User: Which surface of the heterocyst ferredoxin from Nostoc sp. does this nanobody cover?

Target: ASYQVRLINKKQDIDTTIEIDEETTILDGAEENGIELPFSCHSGSCSSCVGKVVEGEVDQSDQIFLDDEQMGKGFALLCVTYPRSNCTIKTHQEPYLA

Starting binder: EVQLLESGGGEVQPGGSLRLSCAASGFTFSDYVMSWYRQAPGKQREWVSTIFTDGDTYYAESVKGRFTISRDNAKNTLYLQMSSLRAEDTAVYYCATNNYDRDTGTLRVAYYWGQGTLVTVKP

Backbone model:
């Protein structure tokens, strides 16, 4: 199945809805649609690609960097995050992890 | 057990205002992302607004500028201030909070739900 994924970030002038297949990561889906998002490792072991899930459901079972508190606050590593519903994601959230 | 109880719904004329409340218990309210959803008769449930633990807020385009989400962590209460109400805002409004399942890696913004409060905007 494919889902409508809205990517937002005011400072980066991003507010775009793209279609991403359930087996494609948010990062890869954005790249395929010409939207450049930050990344480093591509493997879920660093925080460069982190975003916040505003609405919807996602799967990031492969991530190994975020702790339980950060995930409970809505953070997701977009390089290993797959959509599981229509969702809205705020991008470029690494500065807010602290 | 997680409990969410909405209140404040009622009948209102177009252009009117209502304030919805959601009393939360059974979890540490200040640690969770909170959301409002609504479901009109014969339609699927739709997202309205989300407020994060740091106070950051987001709105569906259909309500932006008319609705304000807020939270009072000392009172374990989520609010939705609705103004400039229209007939299309008629729906049952639900309070929701997220869940992260460590075993499956799933993050779902609206996992726990209240029973809802009905808002009717008369034509």
């Amino acid at each position: 199945a494919s889902y409508q994924v809205r990517l937002i970030n005011k400072k980066q002038d991003i507010d775009t809805t793209i279609e991403i297949d359930e087996e494609t990561t948010i990062l890869d889906g954005a790249e395929e649609n010409g939207i450049e998002l930050p990344f480093s490792c591509h493997s879920g072991s660093c925080s460069s690609c982190v975003g916040k899930v505003v609405e919807g459901e996602v799967d990031q079972s492969d991530q190994i960097f975020l702790d339980d508190e950060q995930m409970g606050k809505g953070f997701a590593l977009l390089c290993v995050t797959y959509p599981r519903s229509n969702c809205t994601i705020k991008t470029h959230q690494e500065p807010y992890l602290a | 057990e997680v409990q969410l109880l909405e209140s404040g719904g009622g009948e209102v004329q177009p252009g009117g205002s209502l304030r919805l409340s959601c009393a939360a218990s059974g979890f540490t309210f200040s640690d969770y992302v909170m959301s409002w959803y609504r479901q009109a008769p014969g339609k699927q449930r739709e997202w309205v607004s989300t407020i994060f633990t740091d106070g950051d807020t987001y709105y569906a385009e259909s309500v932006k500028g008319r609705f304000t989400i807020s939270r009072d962590n000392a009172k374990n209460t989520l609010y939705l201030q609705m103004s400039s109400l229209r007939a299309e805002d008629t729906a049952v409004y639900y309070c929701a909070t997220n869940n992260y399942d460590r075993d499956t890696g799933t993050l779902r913004v609206a996992y726990y739900w209240g029973q809802g409060t009905l808002v009717t905007v008369k034509p």

Model: It covers the target's strands and loops from K52 to S61, nearby strand residues such as I8 and K90, and a helical patch from D68 to K73. All structures and binding changes here are computed predictions, not experimental observations. Numbering runs sequentially along each chain, without an antibody scheme. Each candidate is built on and compared with the baseline, the best design so far.

User: The binder's T104, in CDR3, only grazes target D59 and S61. What's the verdict on T104S?

Model: Neutral: predicted binding is about the same, and the baseline stays. Serine grazes the same pair, so threonine's extra methyl group probably contributes little.

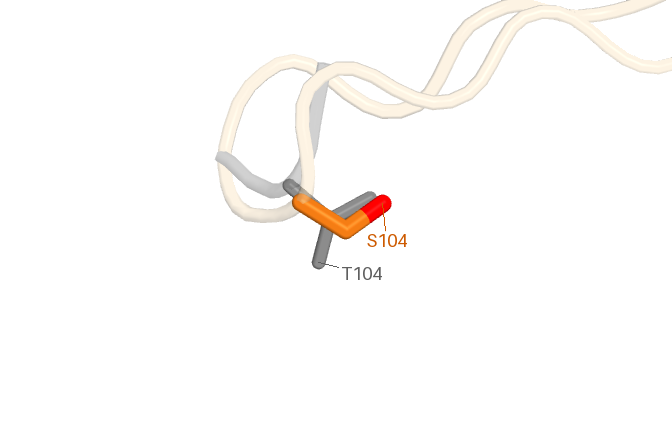
T104S, old side chain gray and new orange, with no target residue (blue in other close-ups) near enough to draw. Throughout, dashed lines are the polar contacts of just the one model drawn; some don't hold up in repeat predictions, and the text doesn't count them.

User: In CDR3, V109 rests against target V53, V54 and E55, with a backbone hydrogen bond to G56. Does V109K hurt or help?

Model: It hurts predicted binding badly. No reliable bound arrangement emerges, but a long, charged lysine plausibly fits poorly beside the target's two valines.

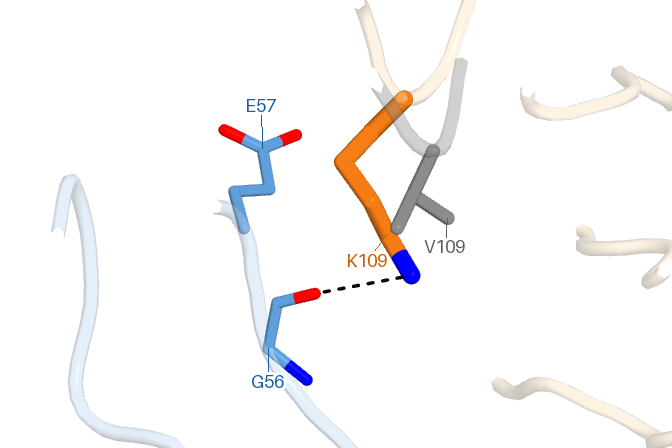
V109K near target G56 and E57, with the old binder laid onto the new pose.

User: The binder's L107 contacts target V53, V58 and G74 and pairs backbones with that V58. In which direction does L107V push binding?

Model: Sharply downward in the prediction, leaving the binder's placement uncertain. Valine is still hydrophobic but may be too short to fill this patch.

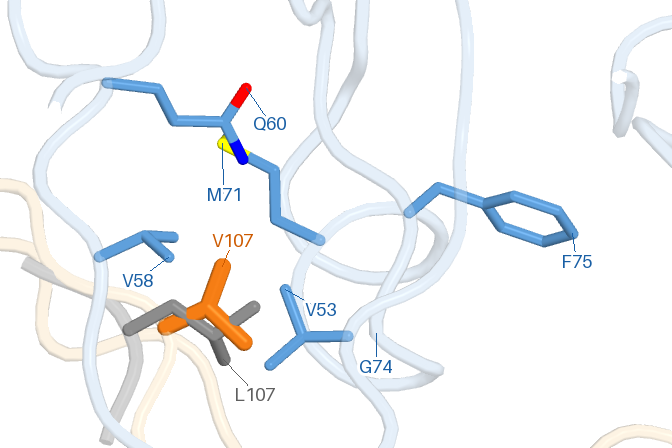
L107V among target V53, V58, Q60, M71, G74 and F75.

User: Back at binder V109, which lies against target V53 through E55, would V109A be a step backward?

Model: Yes, predicted binding worsens. Alanine keeps target E55 and the backbone bond to G56 but loses V53 and V54, suggesting that hydrophobic contact matters here. Binder D56 also loses its salt bridge to target K52.

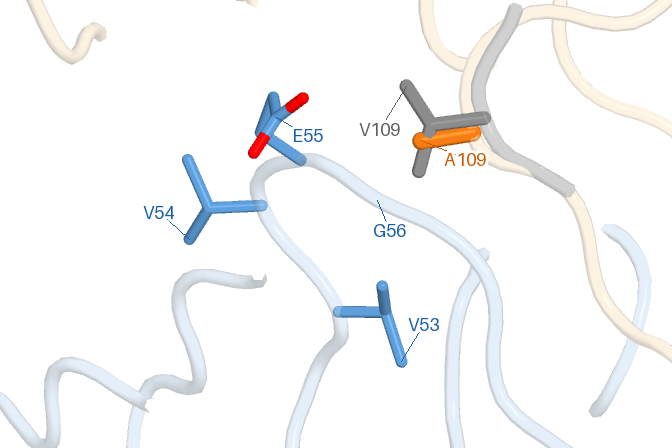
V109A beside target V53, V54, E55 and G56.

User: R102 in CDR3 forms a salt bridge with D68 on the target's helix. Is the binder weaker or stronger with R102S?

Model: Neither, as modelled. Serine hardly reaches D68, while binder D31 and Y32 gain contacts along the helix. The bridge may be dispensable, or those gains may offset its loss.

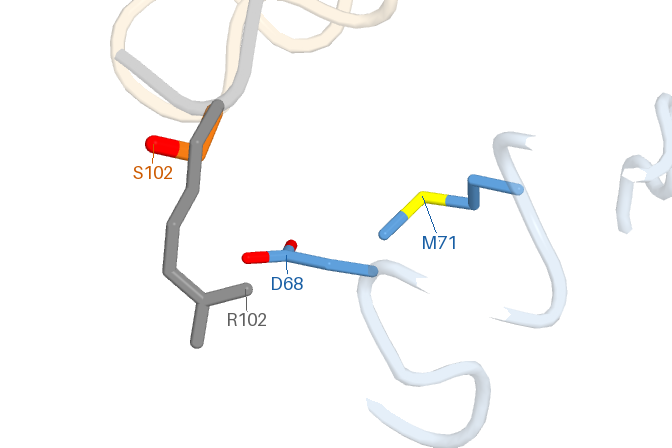
R102S with target D68 and M71.

User: Binder G105 makes a backbone-to-backbone hydrogen bond with target Q60. What's the verdict on G105R?

Model: Unfavourable, with weaker predicted binding. Arginine meets target S61 and I64 and bonds to the backbone of Q63, but the Q60 bond disappears and other contacts rearrange. Glycine may allow a loop shape that arginine disturbs.

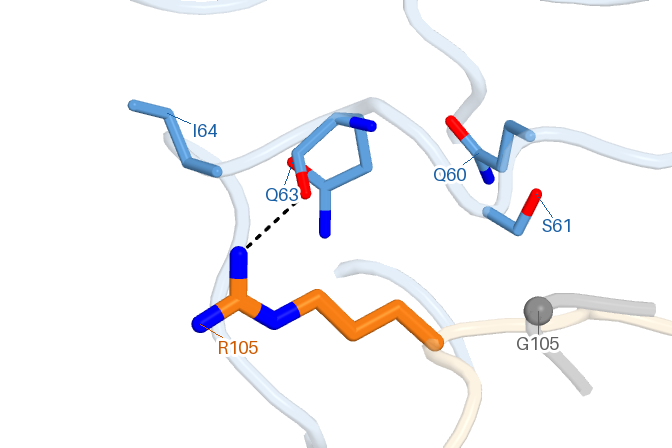
G105R with target Q60, S61, Q63 and I64.

User: F52 in CDR2 lies on target K52 and V54, and binder R102 pairs with target D68. Does F52Y+R102N hurt or help?

Model: It is predicted to hurt severely, and the complex is too uncertain to read contacts from. Tyrosine's hydroxyl might be awkward to bury, but the two replacements cannot be judged separately.

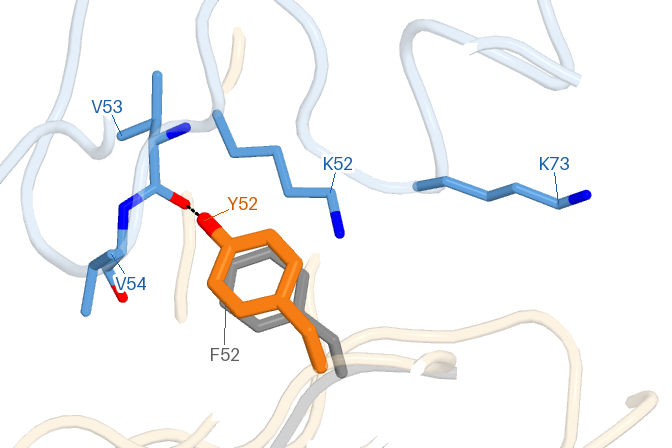
F52Y with target K52, V53, V54 and K73.

User: Binder T104 only skims target D59 and S61. Which way does T104N push binding?

Model: Downward, by prediction. Asparagine skims the same residues, while binder T106 trades target E57 for D59. These small changes don't clearly explain the loss.

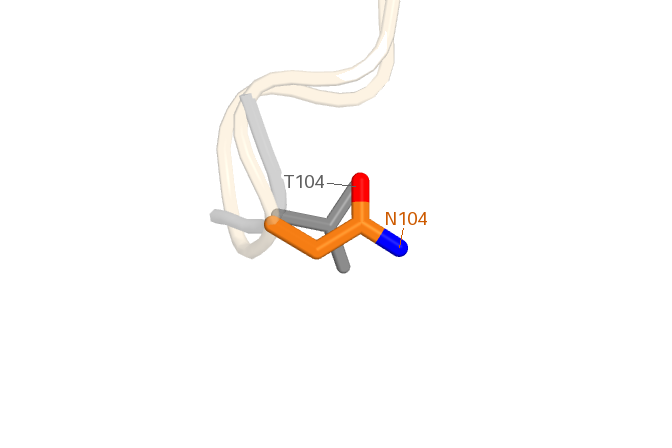
T104N, with no target residue close enough to draw.

User: Would R102E, replacing the binder's salt-bridge partner for target D68, be a step backward?

Model: Yes, computed binding worsens. Glutamate puts a negative charge near D68. Since serine gives up the bridge without an evident cost, repulsion is the likelier cause.

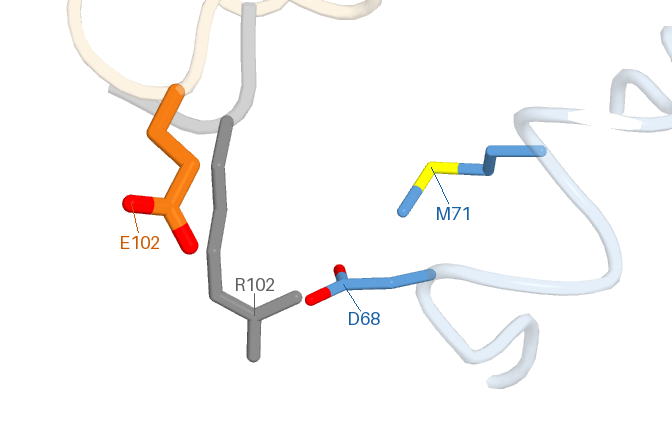
R102E with target D68 and M71.

User: Weaker or stronger: the binder with F52V, which replaces the ring resting on target K52 and V54?

Model: Weaker, in the prediction, with no dependable pose. Valine probably cannot cover V54 and the hydrocarbon stem of K52 as the broad ring does.

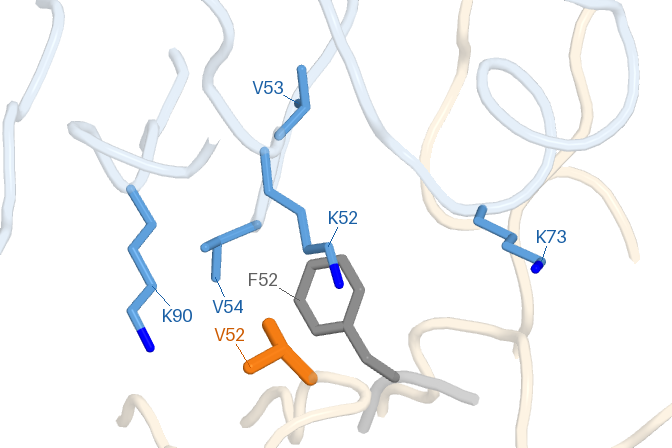
F52V with target K52, V53, V54, K73 and K90.

User: What's the verdict on R102Y, again at the binder arginine that pairs with target D68?

Model: Neutral, with predicted binding essentially unchanged. Tyrosine hydrogen-bonds to D68, and binder T106 gains contact with target V58 and D59. Uncharged polar groups seem acceptable at 102.

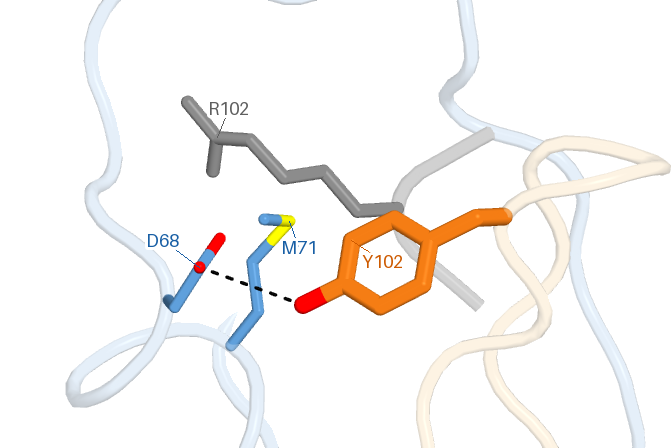
R102Y with target D68 and M71.

User: F52L puts leucine where the binder's phenylalanine meets target K52 and V54. Does that hurt or help?

Model: It hurts modelled binding greatly, and no trustworthy pose results. Together with the valine candidate, this suggests that the site needs phenylalanine's flat shape as well as its hydrophobicity.

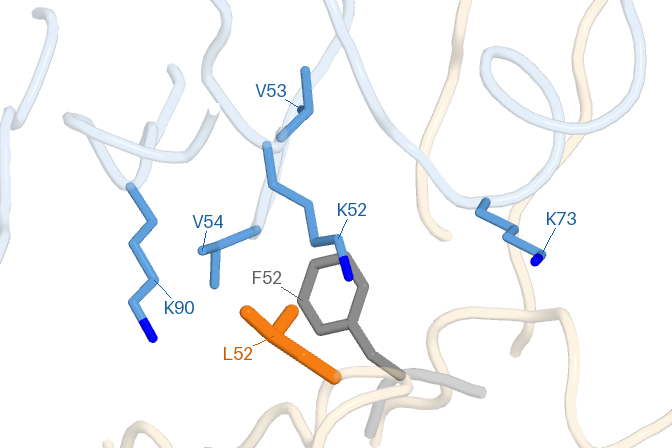
F52L with target K52, V53, V54, K73 and K90.

User: T106 in CDR3 leans on target E57. In which direction does T106Y push binding?

Model: Nowhere much in the prediction, so the starting design remains the baseline. Tyrosine contacts target D59 and R84, hydrogen-bonding to the latter, but leaves E57. The exchange may roughly cancel out.

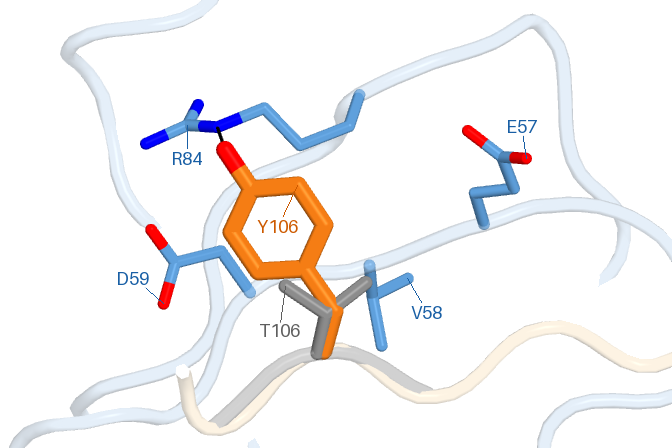
T106Y with target E57, V58, D59 and R84.

User: Binder N99 has no consistent target contact, while L107 sits against target V53, V58 and G74. Would N99L+L107I be a step backward?

Model: No, the prediction is more like standing still. L99 finds no steady partner either, but the binder shifts: I107 meets target Q63 and M71 and pairs backbones with S61. This candidate therefore doesn't show that isoleucine fits leucine's original site.

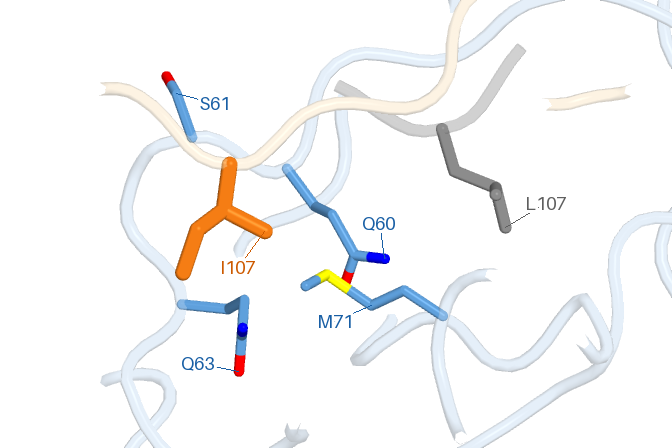
L107I near target Q60, S61, Q63 and M71, with the old binder laid onto the new pose.

User: Weaker or stronger: the binder with T106I, replacing the threonine that touches target E57?

Model: Slightly stronger, as predicted, and this becomes the baseline. Isoleucine keeps target E57 and adds D59, perhaps because its larger side chain spans the carbon portions of both.

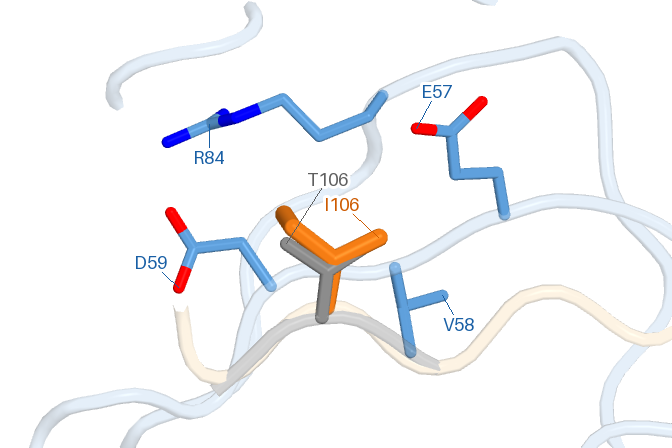
T106I with target E57, V58, D59 and R84.

User: D31 in CDR1 brushes target G72 and K73, and binder I106 now touches target E57 and D59. What's the verdict on D31S+I106T?

Model: Neutral: expected binding is about the same, so the baseline keeps D31 and I106. Serine remains peripheral, and threonine gives up target D59. That fits a small advantage for isoleucine, though the replacements could offset each other.

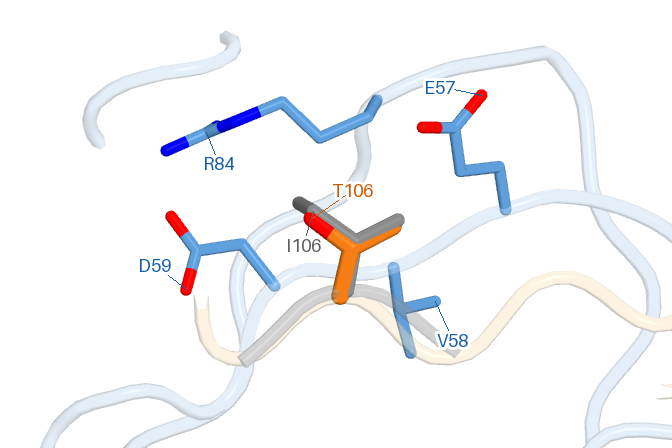
I106T with target E57, V58, D59 and R84.

User: Y32 in CDR1 scarcely reaches target G72, while binder V109 contacts target V53, V54 and E55. Does Y32R+V109I hurt or help?

Model: It helps predicted binding, and both replacements join the baseline. R32 still only grazes G72, and I109 keeps valine's partners and the backbone bond to target G56. Isoleucine may fill the site better, or arginine may suit this acidic target, but neither is tested alone.

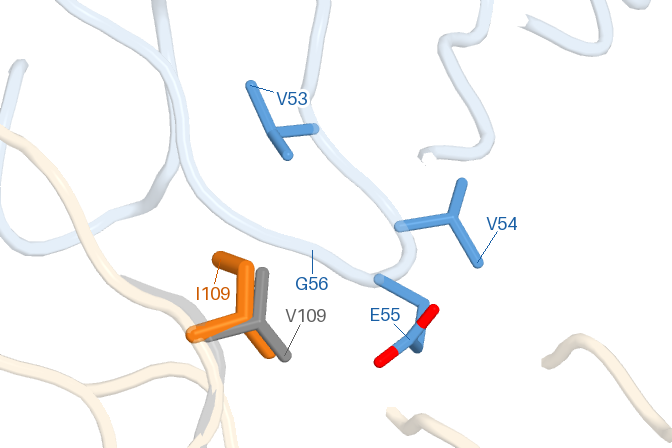
V109I with target V53, V54, E55 and G56.

User: Binder L107 touches target V53, V58 and G74, and binder I109 touches target V53 through E55. Which way does L107I+I109A push binding?

Model: Steeply downward, as computed. Both backbone bonds survive, but of the other partners, I107 retains only target V58 and A109 only E55. Binder V33 and Y37 also lose target K73 and E55, respectively. Thinner hydrophobic packing is the likely cause, with each replacement's share uncertain.

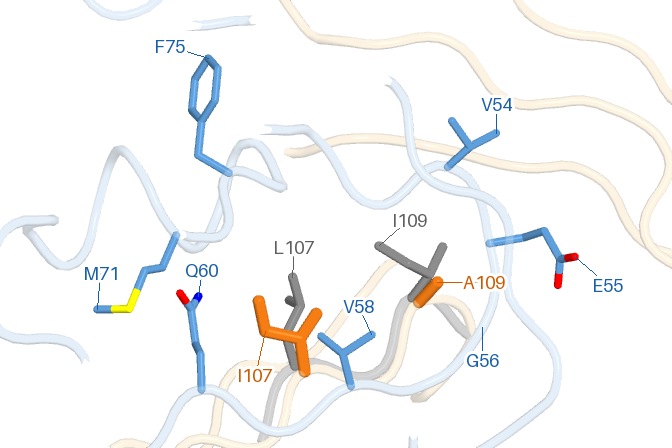
L107I+I109A with target V54, E55, G56, V58, Q60, M71 and F75.

User: The binder's Y58, in CDR2, lies against target I8, V54 and K90 and hydrogen-bonds to K90. Would Y58V be a step backward?

Model: No, it is a predicted step forward and becomes the baseline. Valine keeps target I8 and V54 but loses K90. A compact hydrophobic group may suit that pair, though the contacts alone don't explain the gain.

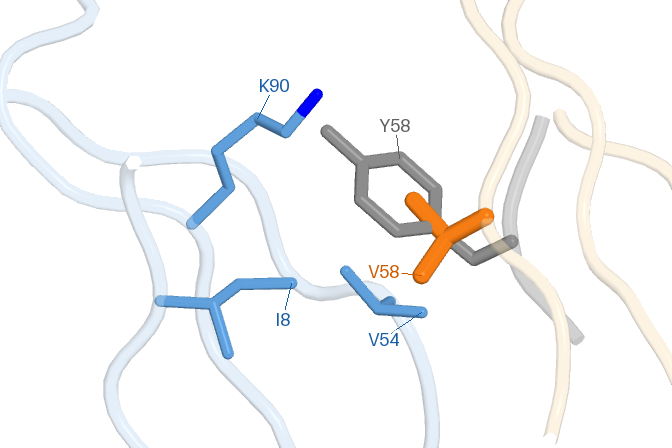
Y58V with target I8, V54 and K90.

User: Which design comes out best overall, and what does this target want from a binder?

Model: The best carries Y32R+Y58V+T106I+V109I. It is predicted to bind far better than the start, with a confidently modelled interface.

Final binder: EVQLLESGGGEVQPGGSLRLSCAASGFTFSDRVMSWYRQAPGKQREWVSTIFTDGDTVYAESVKGRFTISRDNAKNTLYLQMSSLRAEDTAVYYCATNNYDRDTGILRIAYYWGQGTLVTVKP

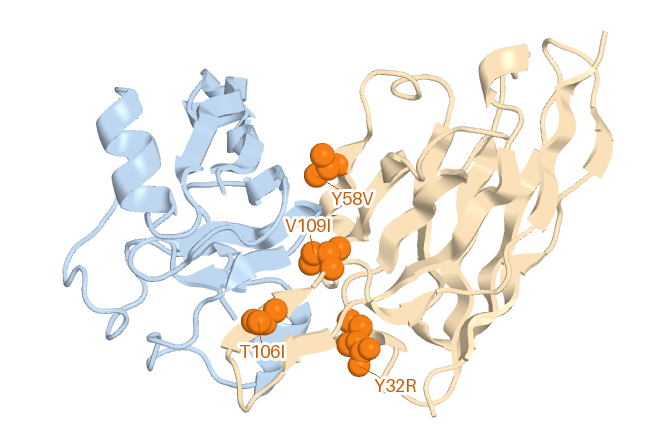
The final complex, target pale blue and binder pale orange, with the side chains of Y32R+Y58V+T106I+V109I as orange spheres.

The predictions favor a CDR3 whose backbone at 105, 107 and 109 bonds to target Q60, V58 and G56, with hydrophobic side chains around target V53 and V54. In the binder, that means glycine at 105, leucine at 107 and isoleucine or valine at 109, with a slight preference for isoleucine at 106. R32 shows a benefit only in company with I109, having never been tried separately.

In CDR2, they favor phenylalanine at 52 against target K52 and V54, and valine over tyrosine at 58 beside target I8. Binder D54 and D56 supply salt bridges to target lysines, and framework Y37 and W47 cover target E55, although no candidate tests those positions. Binder 102 is more forgiving, accepting arginine, serine or tyrosine.

The binder replacements that the predictions argue against are valine or leucine at 52, asparagine at 104, arginine at 105, valine at 107, alanine or lysine at 109, and a negative charge at 102 facing target D68.